The starting design is a 67-residue minibinder that lays a helix and two strands against its target, an NAD-dependent epimerase/dehydratase family protein.

Target sequence: MATEIDAPDSNAPSAPLIPSEQLIQSLAGQGVRSSVVRLPPSVHGEGDYAFVPTLIRIARDKGVSAYVGDGSSRWSAVHRLDAARLFRLALEKGTAGGVYHGVSDEGVPVRELAEVIGHHLNIPTTTITSEEATEHFGWISAFFSVDCSASSALTQQQLDWQPTHATVLADLKQGHYFAA

Starting binder: DEEFRRRLREFGERIFEQLEPAVREELRENGLEDIPFELKLVGAEFDPKKGSFTMTIVLIADDPDDQ

Structure prediction before any mutation:
Amino acid sequence: MATEIDAPDSNAPSAPLIPSEQLIQSLAGQGVRSSVVRLPPSVHGEGDYAFVPTLIRIARDKGVSAYVGDGSSRWSAVHRLDAARLFRLALEKGTAGGVYHGVSDEGVPVRELAEVIGHHLNIPTTTITSEEATEHFGWISAFFSVDCSASSALTQQQLDWQPTHATVLADLKQGHYFAA
Amino acid sequence: DEEFRRRLREFGERIFEQLEPAVREELRENGLEDIPFELKLVGAEFDPKKGSFTMTIVLIADDPDDQ
Repeated sequence: MATEIDAPDSNAPSAPLIPSEQLIQSLAGQGVRSSVVRLPPSVHGEGDYAFVPTLIRIARDKGVSAYVGDGSSRWSAVHRLDAARLFRLALEKGTAGGVYHGVSDEGVPVRELAEVIGHHLNIPTTTITSEEATEHFGWISAFFSVDCSASSALTQQQLDWQPTHATVLADLKQGHYFAA
Repeated sequence: DEEFRRRLREFGERIFEQLEPAVREELRENGLEDIPFELKLVGAEFDPKKGSFTMTIVLIADDPDDQ
């Protein structure tokens, strides 16, 4: 489970010459207040066109909602409006060089995601093998073979931030992802 | 793998594009719309050894009154 004190991966693709943590430390030394916010794979809610809608599209295209193995690997998630409030709190009272996790669901078993999707699409939910995962999920298959859990306990304490919007499963059950 | 990194970057951008307006609306609703800030997407990382996916956004505030 990833925490705020875990070291970053220096392979970050959008900071061409300076890893993001080093950039933050440099800016703090120059009197610029800056914070790092780390977000999970699912930043969900109305208007989401990333991971969750892609899972739904794959399930529609294949006629089944699949999970790999026993489906016990976990995804972390946050509602986009809870994430937005975290950014406001970090702006108001974050420390220079602070590192925060915008995480509400620390780890949702991927089988549970697949079951809700299958239910809403009225298609079977089924297990597939790791060998079948690449053909089924394409490039996203990498996320189904590892546990992508994360904690925000330090962030909630430091910023007095509490997620209050729907969990990813509750959001899926509202039906807006399945319109059209 | 270059295709995986391209897709990962694409999805990080999608998340960022939906998030930034939500942040600005949150600030507006709280009377903070005039405070200058920047959001910068600096990376989307996947580490299969640690079992993590992380989208990293830097919030930059250059506010002289925030001393």

The binder's helix runs from target Trp139 and Phe143, past Phe51, to Phe87 and Arg88, while its second strand pairs with the target backbone between Arg33 and Leu39. All structures and effects on binding here are computed predictions, not measurements. Each mutant is built on, and compared with, the best design so far, called the template. Changes always refer to binder residues.

We begin with Ser52Ala/Leu59Arg, in the second strand. Ser52 grazes the target, while Leu59 pairs with target Ser35 and rests against Ala90 and Leu91. The mutant is predicted to be tolerated, and the template stays. The binder shifts, pairing Ala52 with target Leu39 and Arg59 with target Arg33; the added backbone bonding may offset repulsion between the arginines.

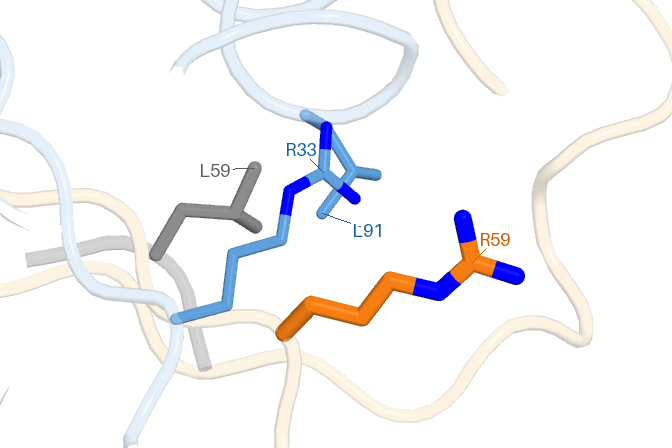
Leu59Arg near target Arg33 and Leu91, with the old binder laid onto the new pose, the old side chain gray, the new one orange and target residues blue. In every panel, a dashed line is a polar contact in that particular model; the text counts only contacts that most of the models share.

In Phe11Trp/Gly43Gln/Glu45Leu, helical Phe11 contacts target Ala50, Phe51, Thr54 and Trp139, whereas the two first-strand residues touch little. Predicted binding is similar, so the changes are dropped. Trp11 keeps those partners, and new contacts with the target's N-terminal loop accompany losses along the binder helix.

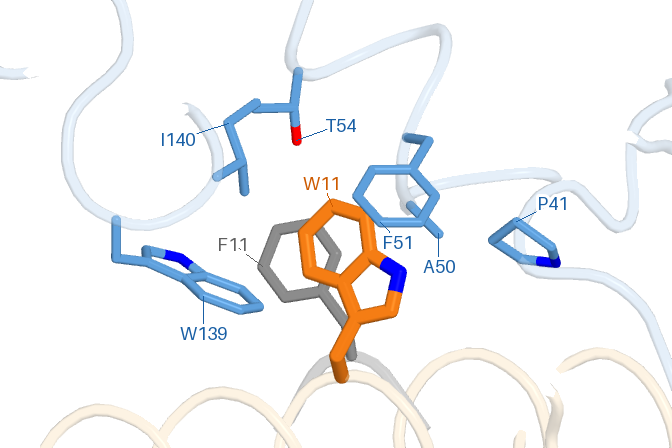
Phe11Trp among target Ala50, Phe51, Thr54 and Trp139.

Leu27Glu/Leu39Ala/Ile60Ala replaces three hydrophobic residues: Leu27 meets target Arg88 and Leu91, Leu39 meets target Phe87, and Ile60 meets the target's own Leu27. This is predicted to be damaging. All these contacts fade, suggesting that lost nonpolar packing is responsible, though no single change is isolated.

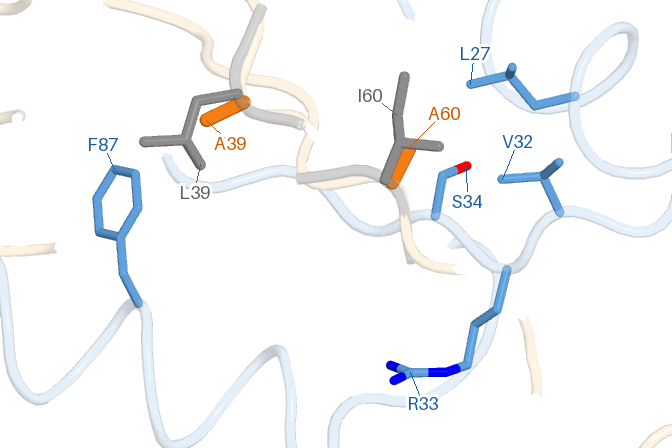
Ile60Ala and Leu39Ala with target Leu27, Val32 and Phe87.

Leu19Phe/Leu39Pro/Ser52Asn alters two leucines touching target Phe87, plus the peripheral serine. It is predicted to impair binding. Phe19 reaches further, to target Val43 and Arg80, but Pro39 loses contact. Proline may disturb the first strand, or the larger ring may displace the helix.

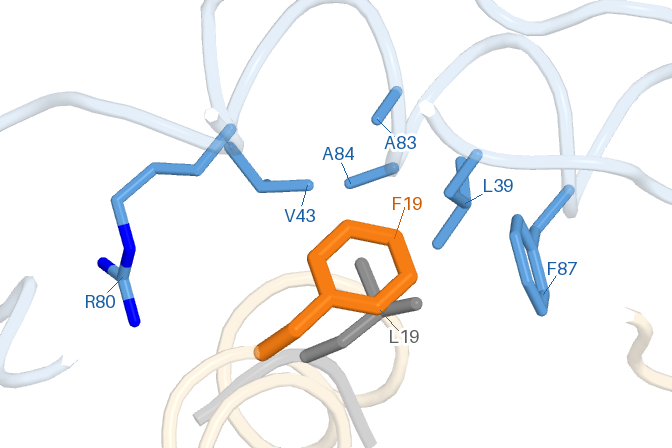
Leu19Phe among target Leu39, Val43, Arg80 and Phe87.

Consider Glu26Arg/Val42Ala/Pro48Val. Helical Glu26 forms a salt bridge with target Arg88, Val42 touches target Ser20, and Pro48 skims target Val146. Predicted binding is weaker. Although Ala42 gains a backbone bond to target Ile18, Arg26 puts a positive charge where the salt bridge was, a plausible cause.

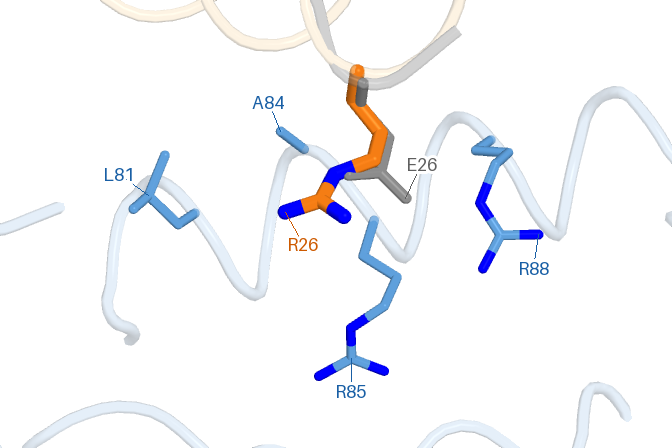
Glu26Arg beside target Ala84, Arg85 and Arg88.

Arg9Glu/Phe46Tyr/Phe53Tyr changes an arginine outside the interface and two strand phenylalanines that share target Phe143. It is predicted to be harmless, leaving the template in place. Tyr53 retains its partners, so a hydroxyl apparently fits there, while Tyr46 keeps only target Val146.

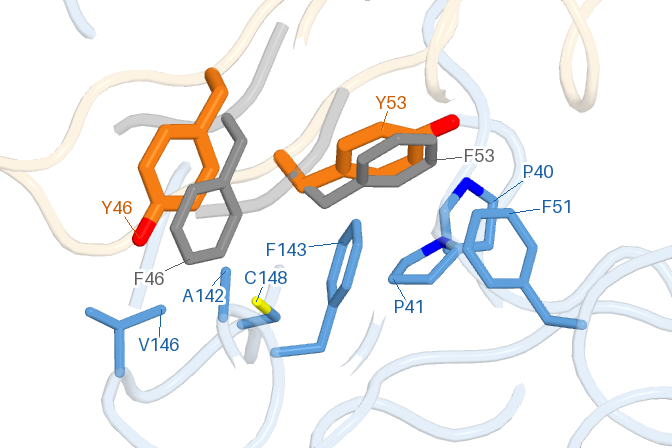
Phe53Tyr and Phe46Tyr with target Pro41, Phe51, Phe143 and Val146.

Phe11Met/Met55Val exchanges the ring beside target Phe51 and Trp139, and a strand methionine that both touches and pairs with target Leu39. The mutant is predicted to improve binding and becomes the template. Met11 keeps the ring's partners except target Thr54, Val55 keeps the backbone bond, and binder Gln18 gains hydrogen bonds to target Val43 and Arg80. Valine's preference for strands may help, as may methionine's flexibility; their contributions cannot be separated.

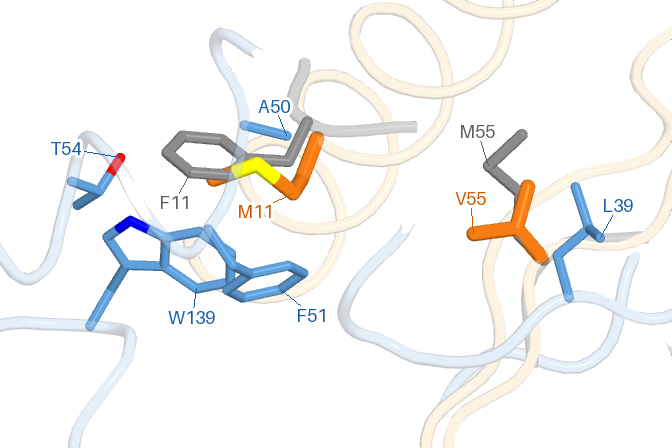
Phe11Met and Met55Val with target Leu39, Ala50, Phe51 and Trp139.

Met11Gln/Gln18Leu/Asp63Pro replaces that new methionine, the hydrogen-bonding glutamine, and a loop aspartate paired with target Gly31. Predicted binding is essentially unchanged, and the template stands. Gln11 keeps methionine's partners and Pro63 loses the pairing. Leu18 lies against target Val43 and Arg80, perhaps trading hydrogen bonds for packing.

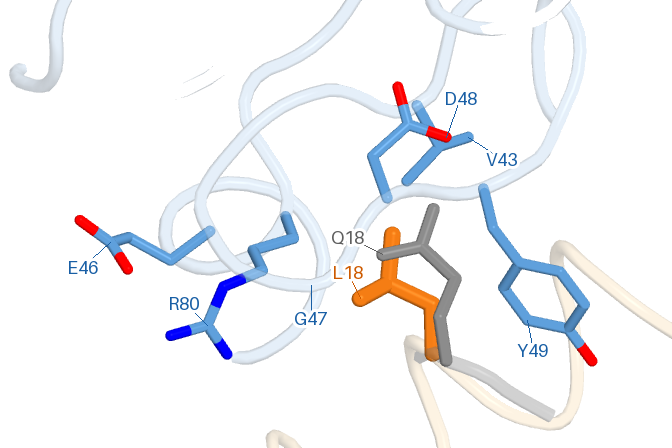
Gln18Leu near target Val43, Gly47, Asp48 and Arg80.

Phe37Glu/Glu45Leu lies in the first strand, where Phe37 contacts target Leu91 and Glu45 brushes the target's N-terminal loop. It is predicted to destabilize the complex. Leu45 gains target Pro8 and Leu17, but Glu37 makes no lasting contact. Since Glu45Leu appears in an earlier tolerated mutant, suspicion falls on the charge at hydrophobic position 37.

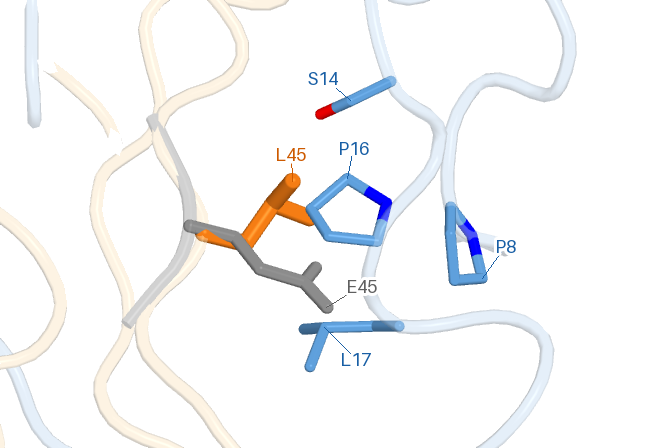
Glu45Leu with target Pro8, Ser14, Pro16 and Leu17.

In Arg5His/Leu8Phe/Thr54Ile, Arg5 hydrogen-bonds to target Pro13, Leu8 sits against target Trp139 and Phe143, and Thr54 meets target Arg38. The combination is predicted to be harmful. His5 loses the bond, while Phe8 and Ile54 keep their partners. Crowding by the larger ring is possible, but bonds are also lost elsewhere and the cause is unresolved.

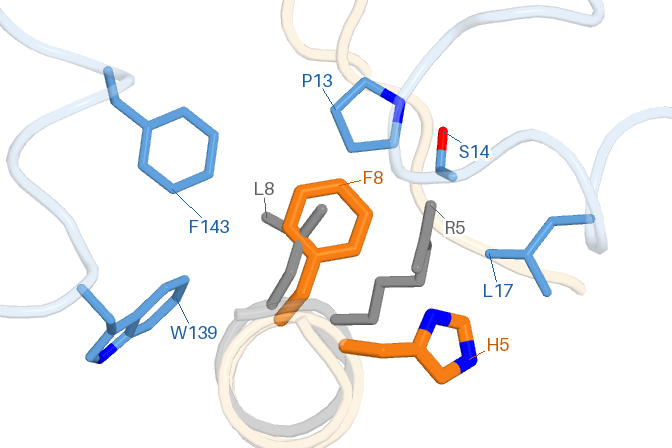
Leu8Phe and Arg5His near target Pro13, Ser14, Trp139 and Phe143.

Met11Ile/Val58Ile varies the residue beside target Phe51 and Trp139, and a valine grazing the target strand. It is predicted to be tolerated and is not kept. Ile11 holds the same partners, and Ile58 reaches target Leu23 and Ile24 without evident benefit.

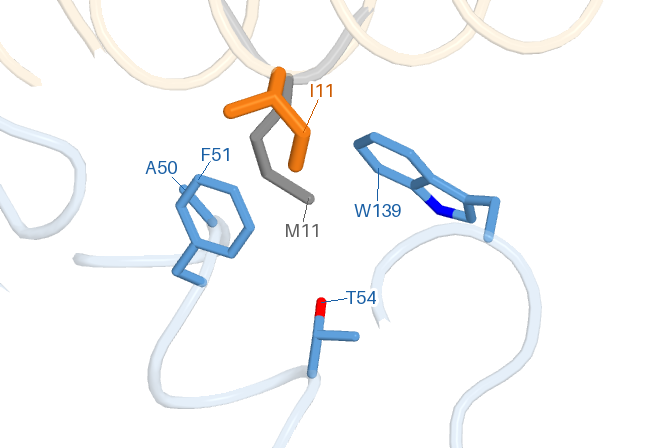
Met11Ile among target Ala50, Phe51 and Trp139.

Val23Asn/Glu45Trp replaces a helical valine touching target Ala84 and Phe87, and the loosely engaged glutamate. Predicted binding stays level, so the template remains. Asn23 preserves both contacts. Trp45 spreads along target Ser14 to Leu17, a loop that may be too flexible to reward packing.

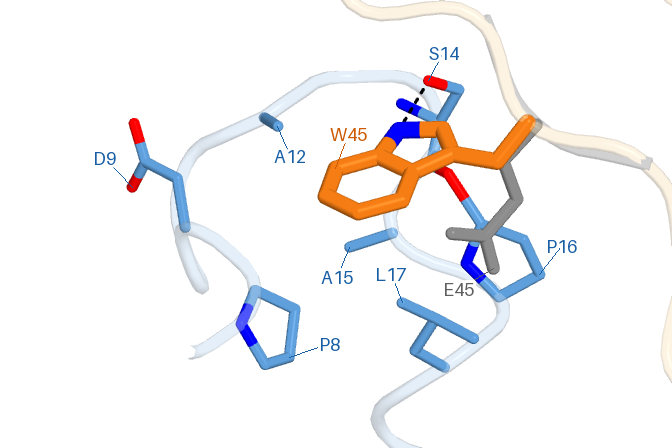
Glu45Trp along target Ser14, Ala15, Pro16 and Leu17.

Now take Leu19Val/Ala61Val/Asp66His. Leu19 contacts target Arg80, Ala83 and Phe87, Ala61 pairs with target Arg33, and Asp66 in the tail bonds to target Gly31. This is predicted to be advantageous and becomes the template. Val19 meets target Leu39 and Phe87, Val61 adds packing against target Arg33 and Leu91, and the His66 backbone bonds to target Arg33. A better hydrophobic fit may outweigh hydrogen bonds lost by binder Gln18, although the credit belongs to the set.

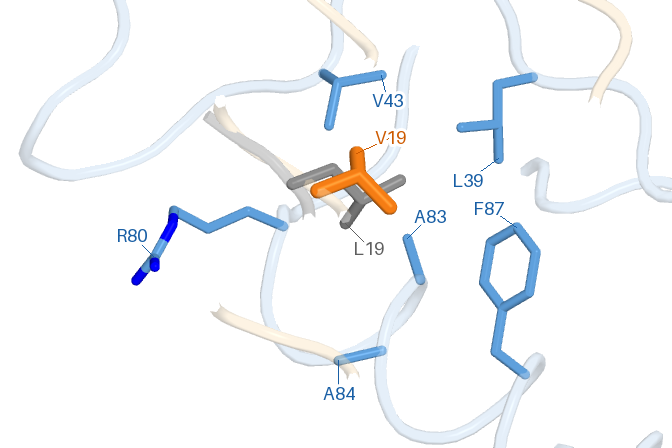
Leu19Val among target Leu39, Arg80, Ala83 and Phe87.

Leu8Val/Asp65Ala shortens the leucine beside target Trp139 and Phe143, and a tail residue without steady contacts. It is predicted to be harmless but is not adopted. Val8 only skims those rings, suggesting that close packing here is dispensable.

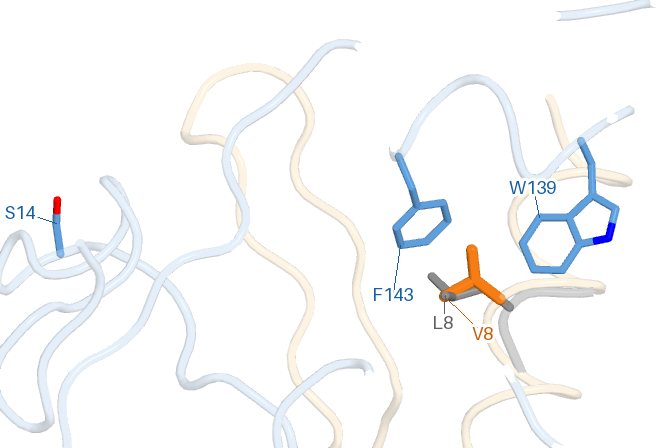
Leu8Val near target Ser14, Trp139 and Phe143.

In Leu27Gln/Glu45Arg, Leu27 contacts target Arg88 and Leu91, and Glu45 now bonds to the backbone of target Asp9. Predicted binding is comparable, and the template holds. Arg45 loses that bond, but Gln27 keeps both partners. A neutral amide may suit this site better than the earlier glutamate.

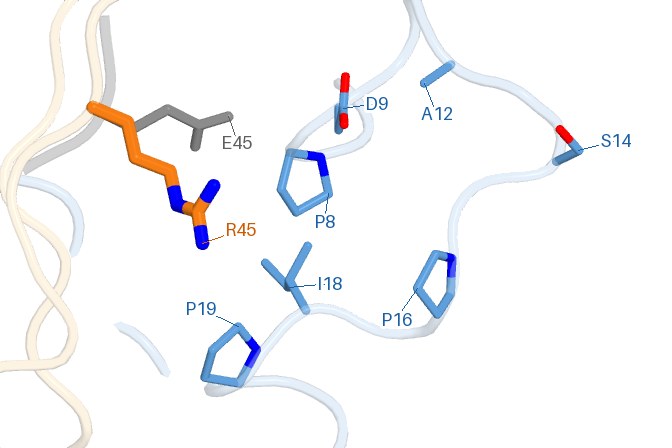
Glu45Arg near target Asp9, Pro16 and Ile18.

Met11Gln/Thr54Ala/Ile60Arg alters residues touching target Trp139, Arg38 and Leu27, respectively. The mutant is predicted to be tolerated, without replacing the template. Gln11 and Ala54 retain their partners and Arg60 turns to target Val32, so these sites seem permissive.

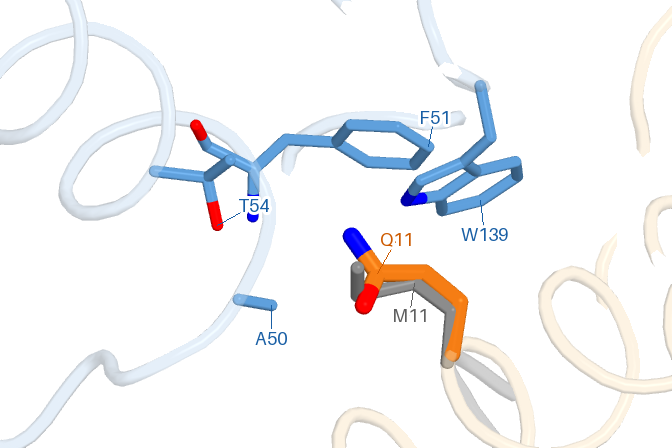
Met11Gln among target Ala50, Phe51 and Trp139.

In Arg5Pro/Arg14Glu/Phe37Leu, Arg5 now only grazes target Pro13, Arg14 bonds to the backbone of target Tyr49, and Phe37 contacts target Leu91. Predicted binding is about the same, and the changes are dropped. Pro5 disengages, Glu14 touches Tyr49 without the bond, and Leu37 just brushes Leu91. Staying nonpolar may matter more at position 37 than close contact.

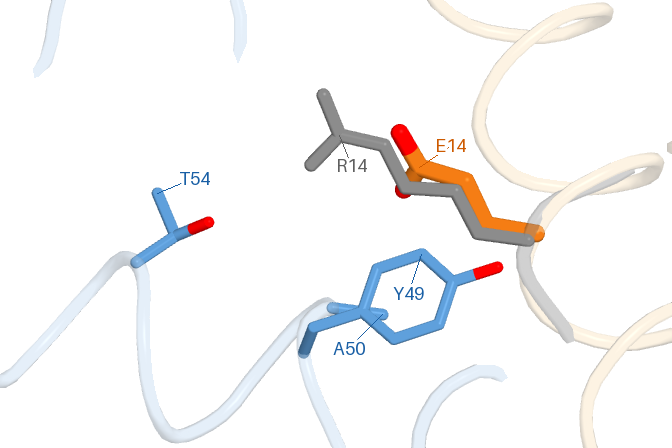
Arg14Glu beside target Tyr49, Ala50 and Thr54.

The best design overall carries Phe11Met/Leu19Val/Met55Val/Ala61Val/Asp66His. Its predicted binding is far stronger than the starting design's, and its interface is modelled with confidence.

Final binder: DEEFRRRLREMGERIFEQVEPAVREELRENGLEDIPFELKLVGAEFDPKKGSFTVTIVLIVDDPDHQ

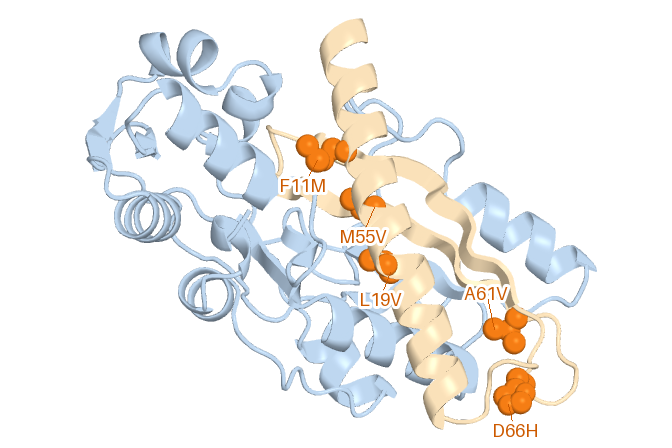
The final complex, with the target pale blue, the binder pale orange and side chains that differ from the start as orange spheres.

For this target, the predictions favor a strand that pairs through binder positions 55, 57, 59 and 61, supported by hydrophobic packing on two patches. Around target Phe87 and Leu91, they favor nonpolar binder residues at 19, 37, 39 and 61, an uncharged residue at 27, and Glu26 opposite target Arg88. Valines at 19, 55 and 61 each belong to a favorable combination. Around target Phe51, Trp139 and Phe143, the best design keeps aromatic rings at binder positions 4, 46 and 53, with methionine at 11, where isoleucine and glutamine are also tolerated.

The warnings all come from combined changes, so they are tentative: avoid acids at binder positions 27 and 37, a positive charge at 26, alanine or proline at 39, and bulky rings at 8 and 19. Extra packing against the target's N-terminal loop brings no predicted gain in these mutants.